Nanobody substitutions at a helical site on Aliivibrio RelE

This site on the addiction module toxin RelE from Aliivibrio posed a problem of mixed chemistry. Its helices presented tryptophan, leucine and valine beside hydroxyl, amide and charged groups, so a binder had to cover greasy surface without leaving buried polar atoms unpaired. Every complex described here was a computed model, and every outcome was predicted from those models rather than measured.

The target sequence was: MNDYEFFIRINDAILLEFDVFKPWEKTLLLSVQNQLMDRFPLSDPQRELLTKILDKKRPKKKKKRTI

The starting nanobody (VHH) was: DVQLVESGGGLVQPGGSLRLSCVASGFTISRYWMGWVRQAPGKGLEWVSYIFIGGIAAYADSVEGRFAISRDNAKNTLYLQMNRLKPEDTAVYYCAKEYFPGGIEDNDLGGIAGQGTQVTVSS

Residues were numbered sequentially along each chain, not by an antibody convention. Each mutant was made from the best design so far, called the working design, and compared with it.

E98Y replaced a glutamate at the base of the binder's CDR3 loop that hydrogen-bonded to target S43 and Q46 and lay against P45 and Q46. The mutant scored far below the starting design and could not be placed reliably on the target. The bulky ring probably could not reproduce the carboxylate's hydrogen bonds in the same space.

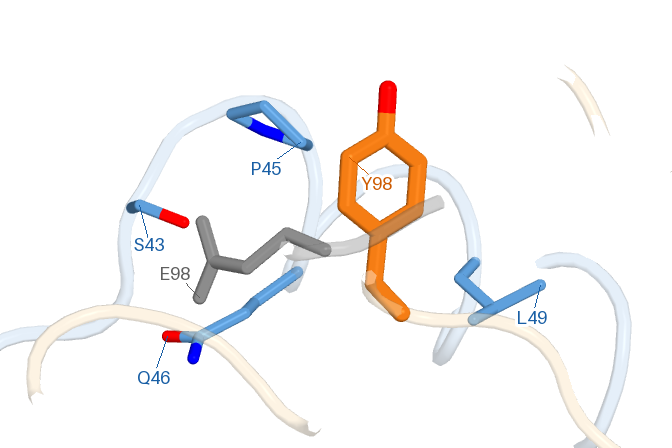
E98Y is shown with the old side chain in gray, the new one in orange, and target S43, P45, Q46 and L49 in blue. The close-ups each come from a single predicted structure, whose polar contacts are dashed; only those that persist from model to model count as bonds in the text.

F52H changed a CDR2 phenylalanine that rested on T27, L28 and S31 of a target helix. It was a far poorer predicted binder, with no dependable model of its complex. A smaller, more polar ring may have been a poor cover for L28 and the methyl group of T27.

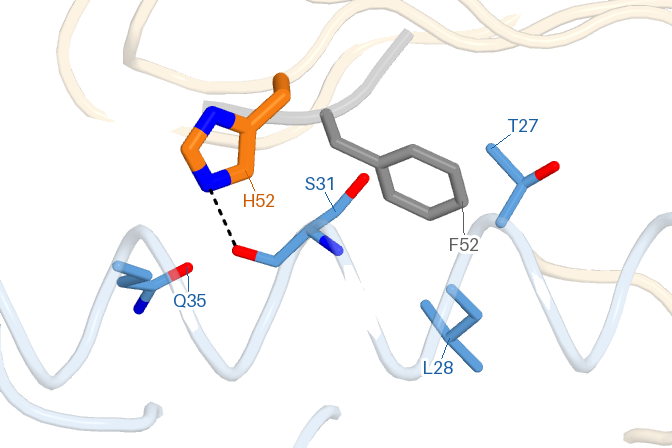
F52H is shown beside target T27, L28, S31 and Q35.

F52Y added a hydroxyl to the same ring over target T27, L28 and S31. This mutant scored below the working design, though the drop was smaller than with histidine. Its binding geometry was uncertain, but the result suggested that the hydroxyl lacked either room or a partner.

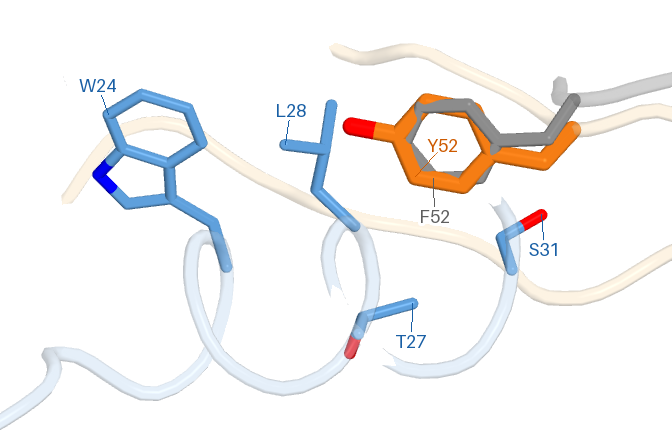
F52Y is shown with target W24, T27, L28 and S31.

I56P put proline in place of a CDR2 isoleucine that only grazed target T27 and S31. Predicted binding was essentially unchanged, and isoleucine stayed. The proline settled against target S31, so this peripheral position apparently tolerated a constrained backbone without profiting from it.

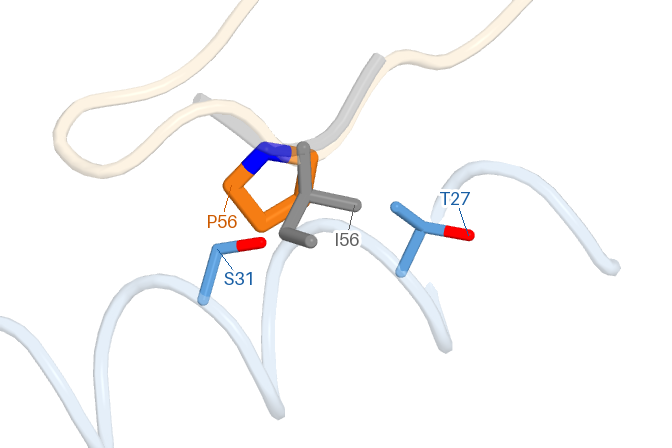
I56P is shown next to target T27 and S31.

F52L exchanged the ring lying on target T27, L28 and S31 for a branched aliphatic side chain. The substitution was predicted to destabilize the complex severely, and no credible bound arrangement emerged. Hydrophobicity alone seemed insufficient, which pointed to the size and flat face of phenylalanine.

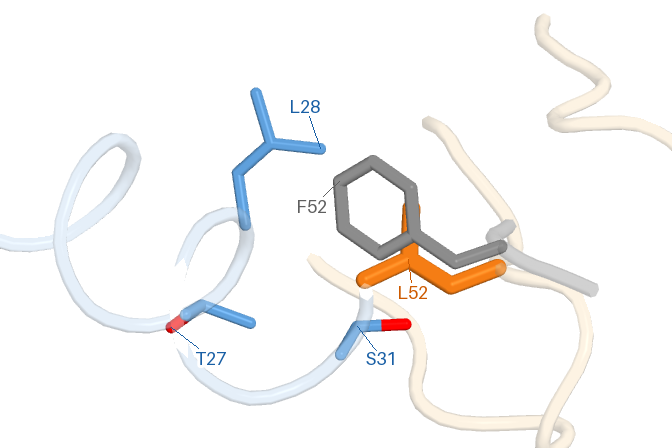
F52L is shown against target T27, L28 and S31.

W33Y altered the CDR1 tryptophan that spanned target L28, V32, Q46 and L49 and hydrogen-bonded to Q35. The mutant scored far below the working design, and its position on the target was unresolved. Tyrosine probably could not bridge the helices as the broader indole did while also offering Q35 a well-placed donor.

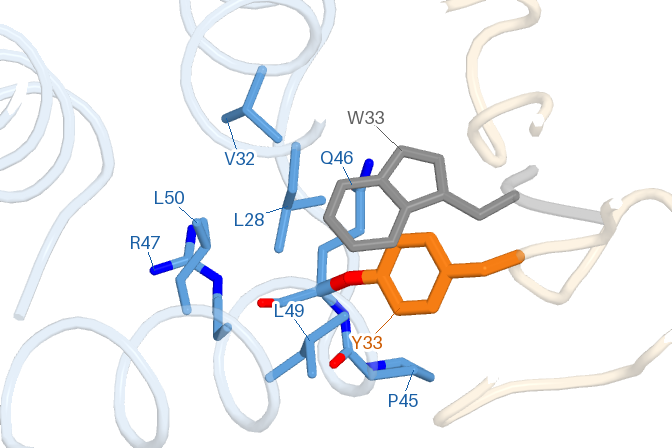
W33Y is shown among target residues including L28, V32, Q46 and L49.

G103H added a side chain to a CDR3 glycine that made only glancing contact with target W24. This was a far better predicted binder and became the working design. The histidine packed against both W24 and L49 of the target. Nearby, binder I104 left target W24 and gained contact with E48, while binder E105 lost its salt bridge to target K56. Filling the space beside W24 and L49 plausibly outweighed those losses, although the surrounding rearrangement may also have contributed.

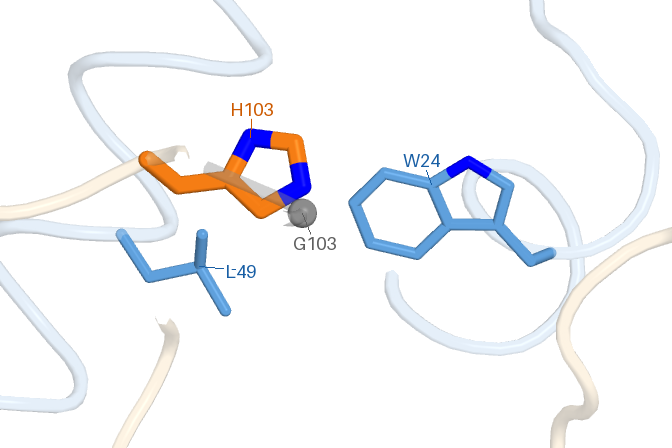
G103H is shown with target W24 and L49, the old binder laid onto the new pose.

I104L, made with H103 in place, moved the branch point of a side chain that touched target E48 and L49. The mutant scored about level with the working design and was not carried forward. Leucine kept those contacts and also reached target K52, but touching a flexible lysine apparently added little.

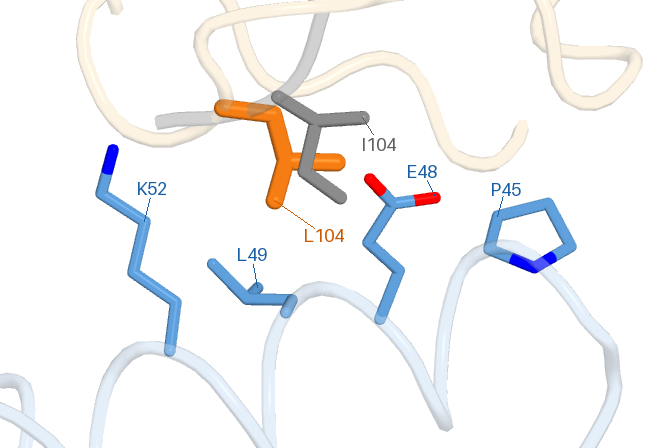
I104L is shown near target P45, E48, L49 and K52.

Y50R replaced a tyrosine at the edge of CDR2 that had no persistent contact with the target. It was predicted to destabilize the complex greatly and yielded no trustworthy binding mode. Direct contacts did not explain this. The tyrosine may have supported neighboring binder side chains, or arginine may have brought charge too close to a hydrophobic surface.

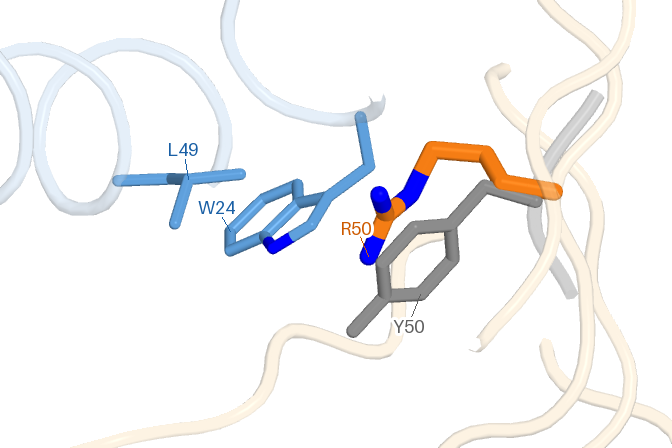
Y50R is shown with target W24 and L49.

W33A removed the indole that covered target L28, V32 and Q46 and bonded to Q35. The result was a much poorer predicted binder whose contacts could not be assigned. A methyl group presumably left a hollow between the partners. Together with W33Y, this suggested a need for the whole indole.

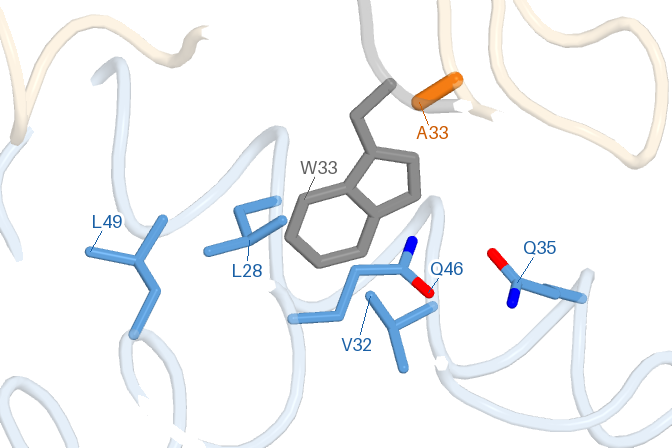
W33A is shown with target L28, V32, Q35, Q46 and L49.

I104G deleted the side chain that leaned on target E48 and L49. The prediction hardly moved, and the working design kept isoleucine. Glycine made no lasting contact with the target, so packing here seemed to contribute little, or its loss was offset by a freer backbone.

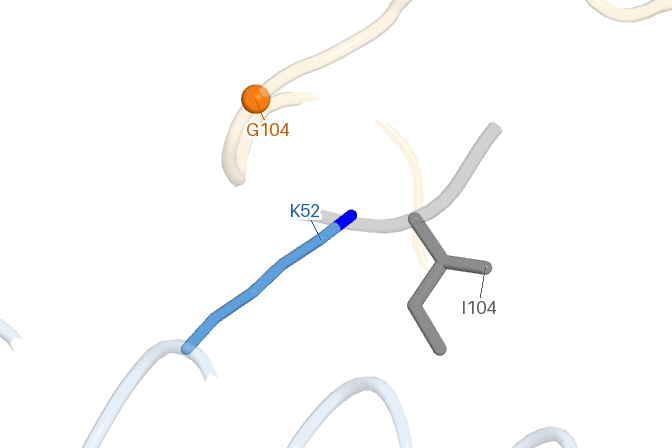
I104G is shown near target K52, the old binder laid onto the new pose.

I56L reshaped the CDR2 side chain that, in the working design, brushed target T27, S31 and N34. The mutant scored above that design and replaced it, carrying L56 forward with H103. Leucine packed against target T27, perhaps because branching farther from the backbone let it sit more closely on the helix.

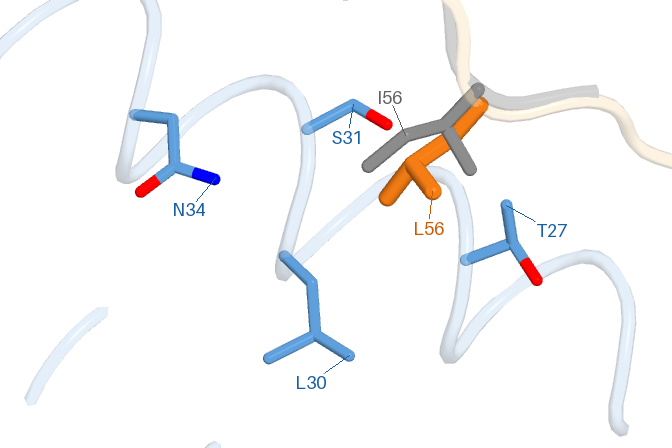
I56L is shown beside target T27, L30, S31 and N34.

F52L was then made in the design containing L56 and H103, where the phenylalanine still covered target T27, L28 and S31. Once more it scored far below the working design and gave no reliable placement. The gains elsewhere apparently had not made the ring dispensable.

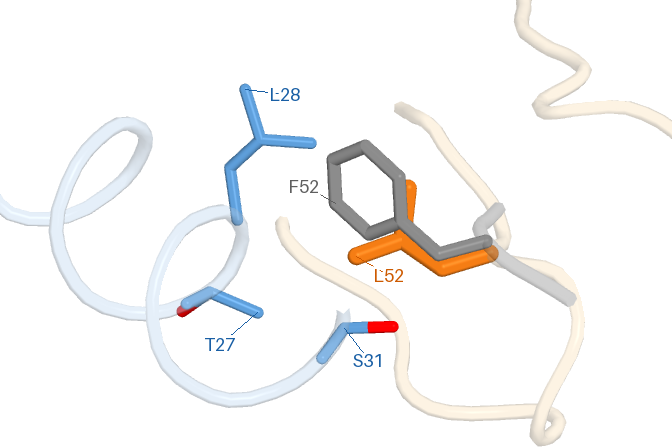
The repeated F52L is shown with target T27, L28 and S31.

H103L swapped the imidazole lying against target W24 and L49 for an aliphatic group. It was predicted to stabilize the complex and was adopted into the working design. Leucine touched the same target residues, so the gain likely came from chemistry or fit: it could cover these nonpolar side chains without the cost of drawing ring nitrogens out of water.

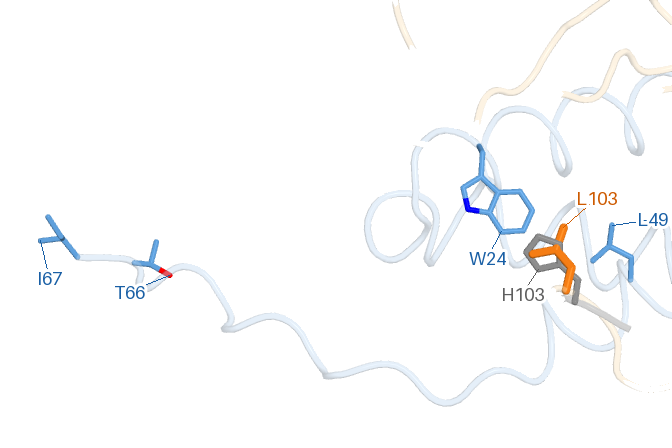
H103L is shown with target W24, L49, T66 and I67.

I104H, made alongside L56 and L103, placed an imidazole where isoleucine met target E48 and L49. The mutant was a poorer predicted binder and was set aside. Histidine contacted target E48, L49 and K52, just as leucine had without penalty, so the contacts alone did not account for the drop. Since glycine had also been tolerated, a cost of fitting a rigid polar ring, perhaps specific to having L103 next door, seemed likelier than a need for isoleucine.

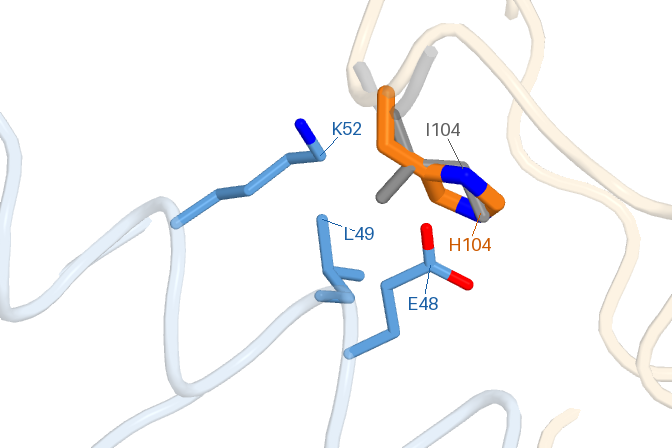
I104H is shown beside target E48, L49 and K52.

E98L put a nonpolar side chain of similar size in place of the glutamate that bonded to target S43 and Q46 and rested on P45. It scored far below the working design, with no well-defined complex. As with tyrosine, the likely cause was loss of the carboxylate that satisfied those polar target residues.

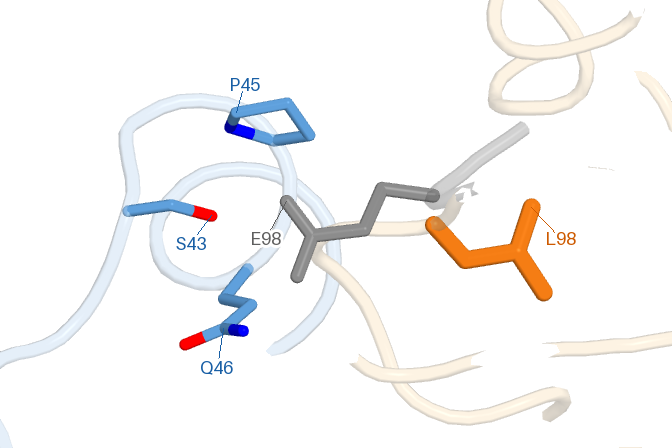
E98L is shown with target S43, P45 and Q46, the mutant laid onto the earlier design's pose.

The best design overall carried I56L and G103L, the latter reached by way of histidine. It was a far better predicted binder than the starting nanobody, and its interface was modeled with confidence.

Its sequence was: DVQLVESGGGLVQPGGSLRLSCVASGFTISRYWMGWVRQAPGKGLEWVSYIFIGGLAAYADSVEGRFAISRDNAKNTLYLQMNRLKPEDTAVYYCAKEYFPGLIEDNDLGGIAGQGTQVTVSS

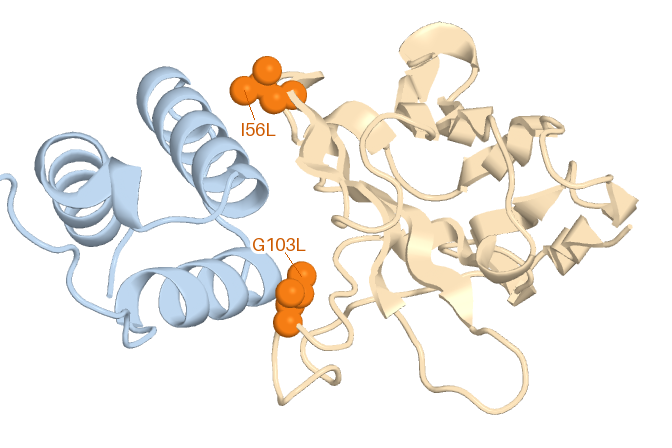
The whole final complex is shown with the target in pale blue, the binder in pale orange, and the side chains changed by I56L and G103L as orange spheres.

The predictions favored a binder that kept W33 across target L28, V32 and Q46 with its hydrogen bond to Q35, the unmodified phenyl ring of F52 on target T27, L28 and S31, and the carboxylate of E98 at target S43 and Q46. The largest predicted gain came from giving binder position 103 a side chain against target W24 and L49, where leucine did best of those tried. Leucine was also preferred at position 56, against target T27. Other modeled contacts went untested, including binder W47 on target W24, binder R31 and I53 on target F40, and binder F100 and L109 on target P45.

The predictions argued against shrinking W33, making F52 polar or aliphatic, trading E98 for an aromatic or greasy residue, and putting arginine at position 50, even though Y50 had no steady hold on the target. Position 104 accepted leucine or glycine without benefit and disfavored histidine. Overall, the modeled target rewarded close nonpolar cover of its helices, with polar partners preserved for Q35, S43 and Q46.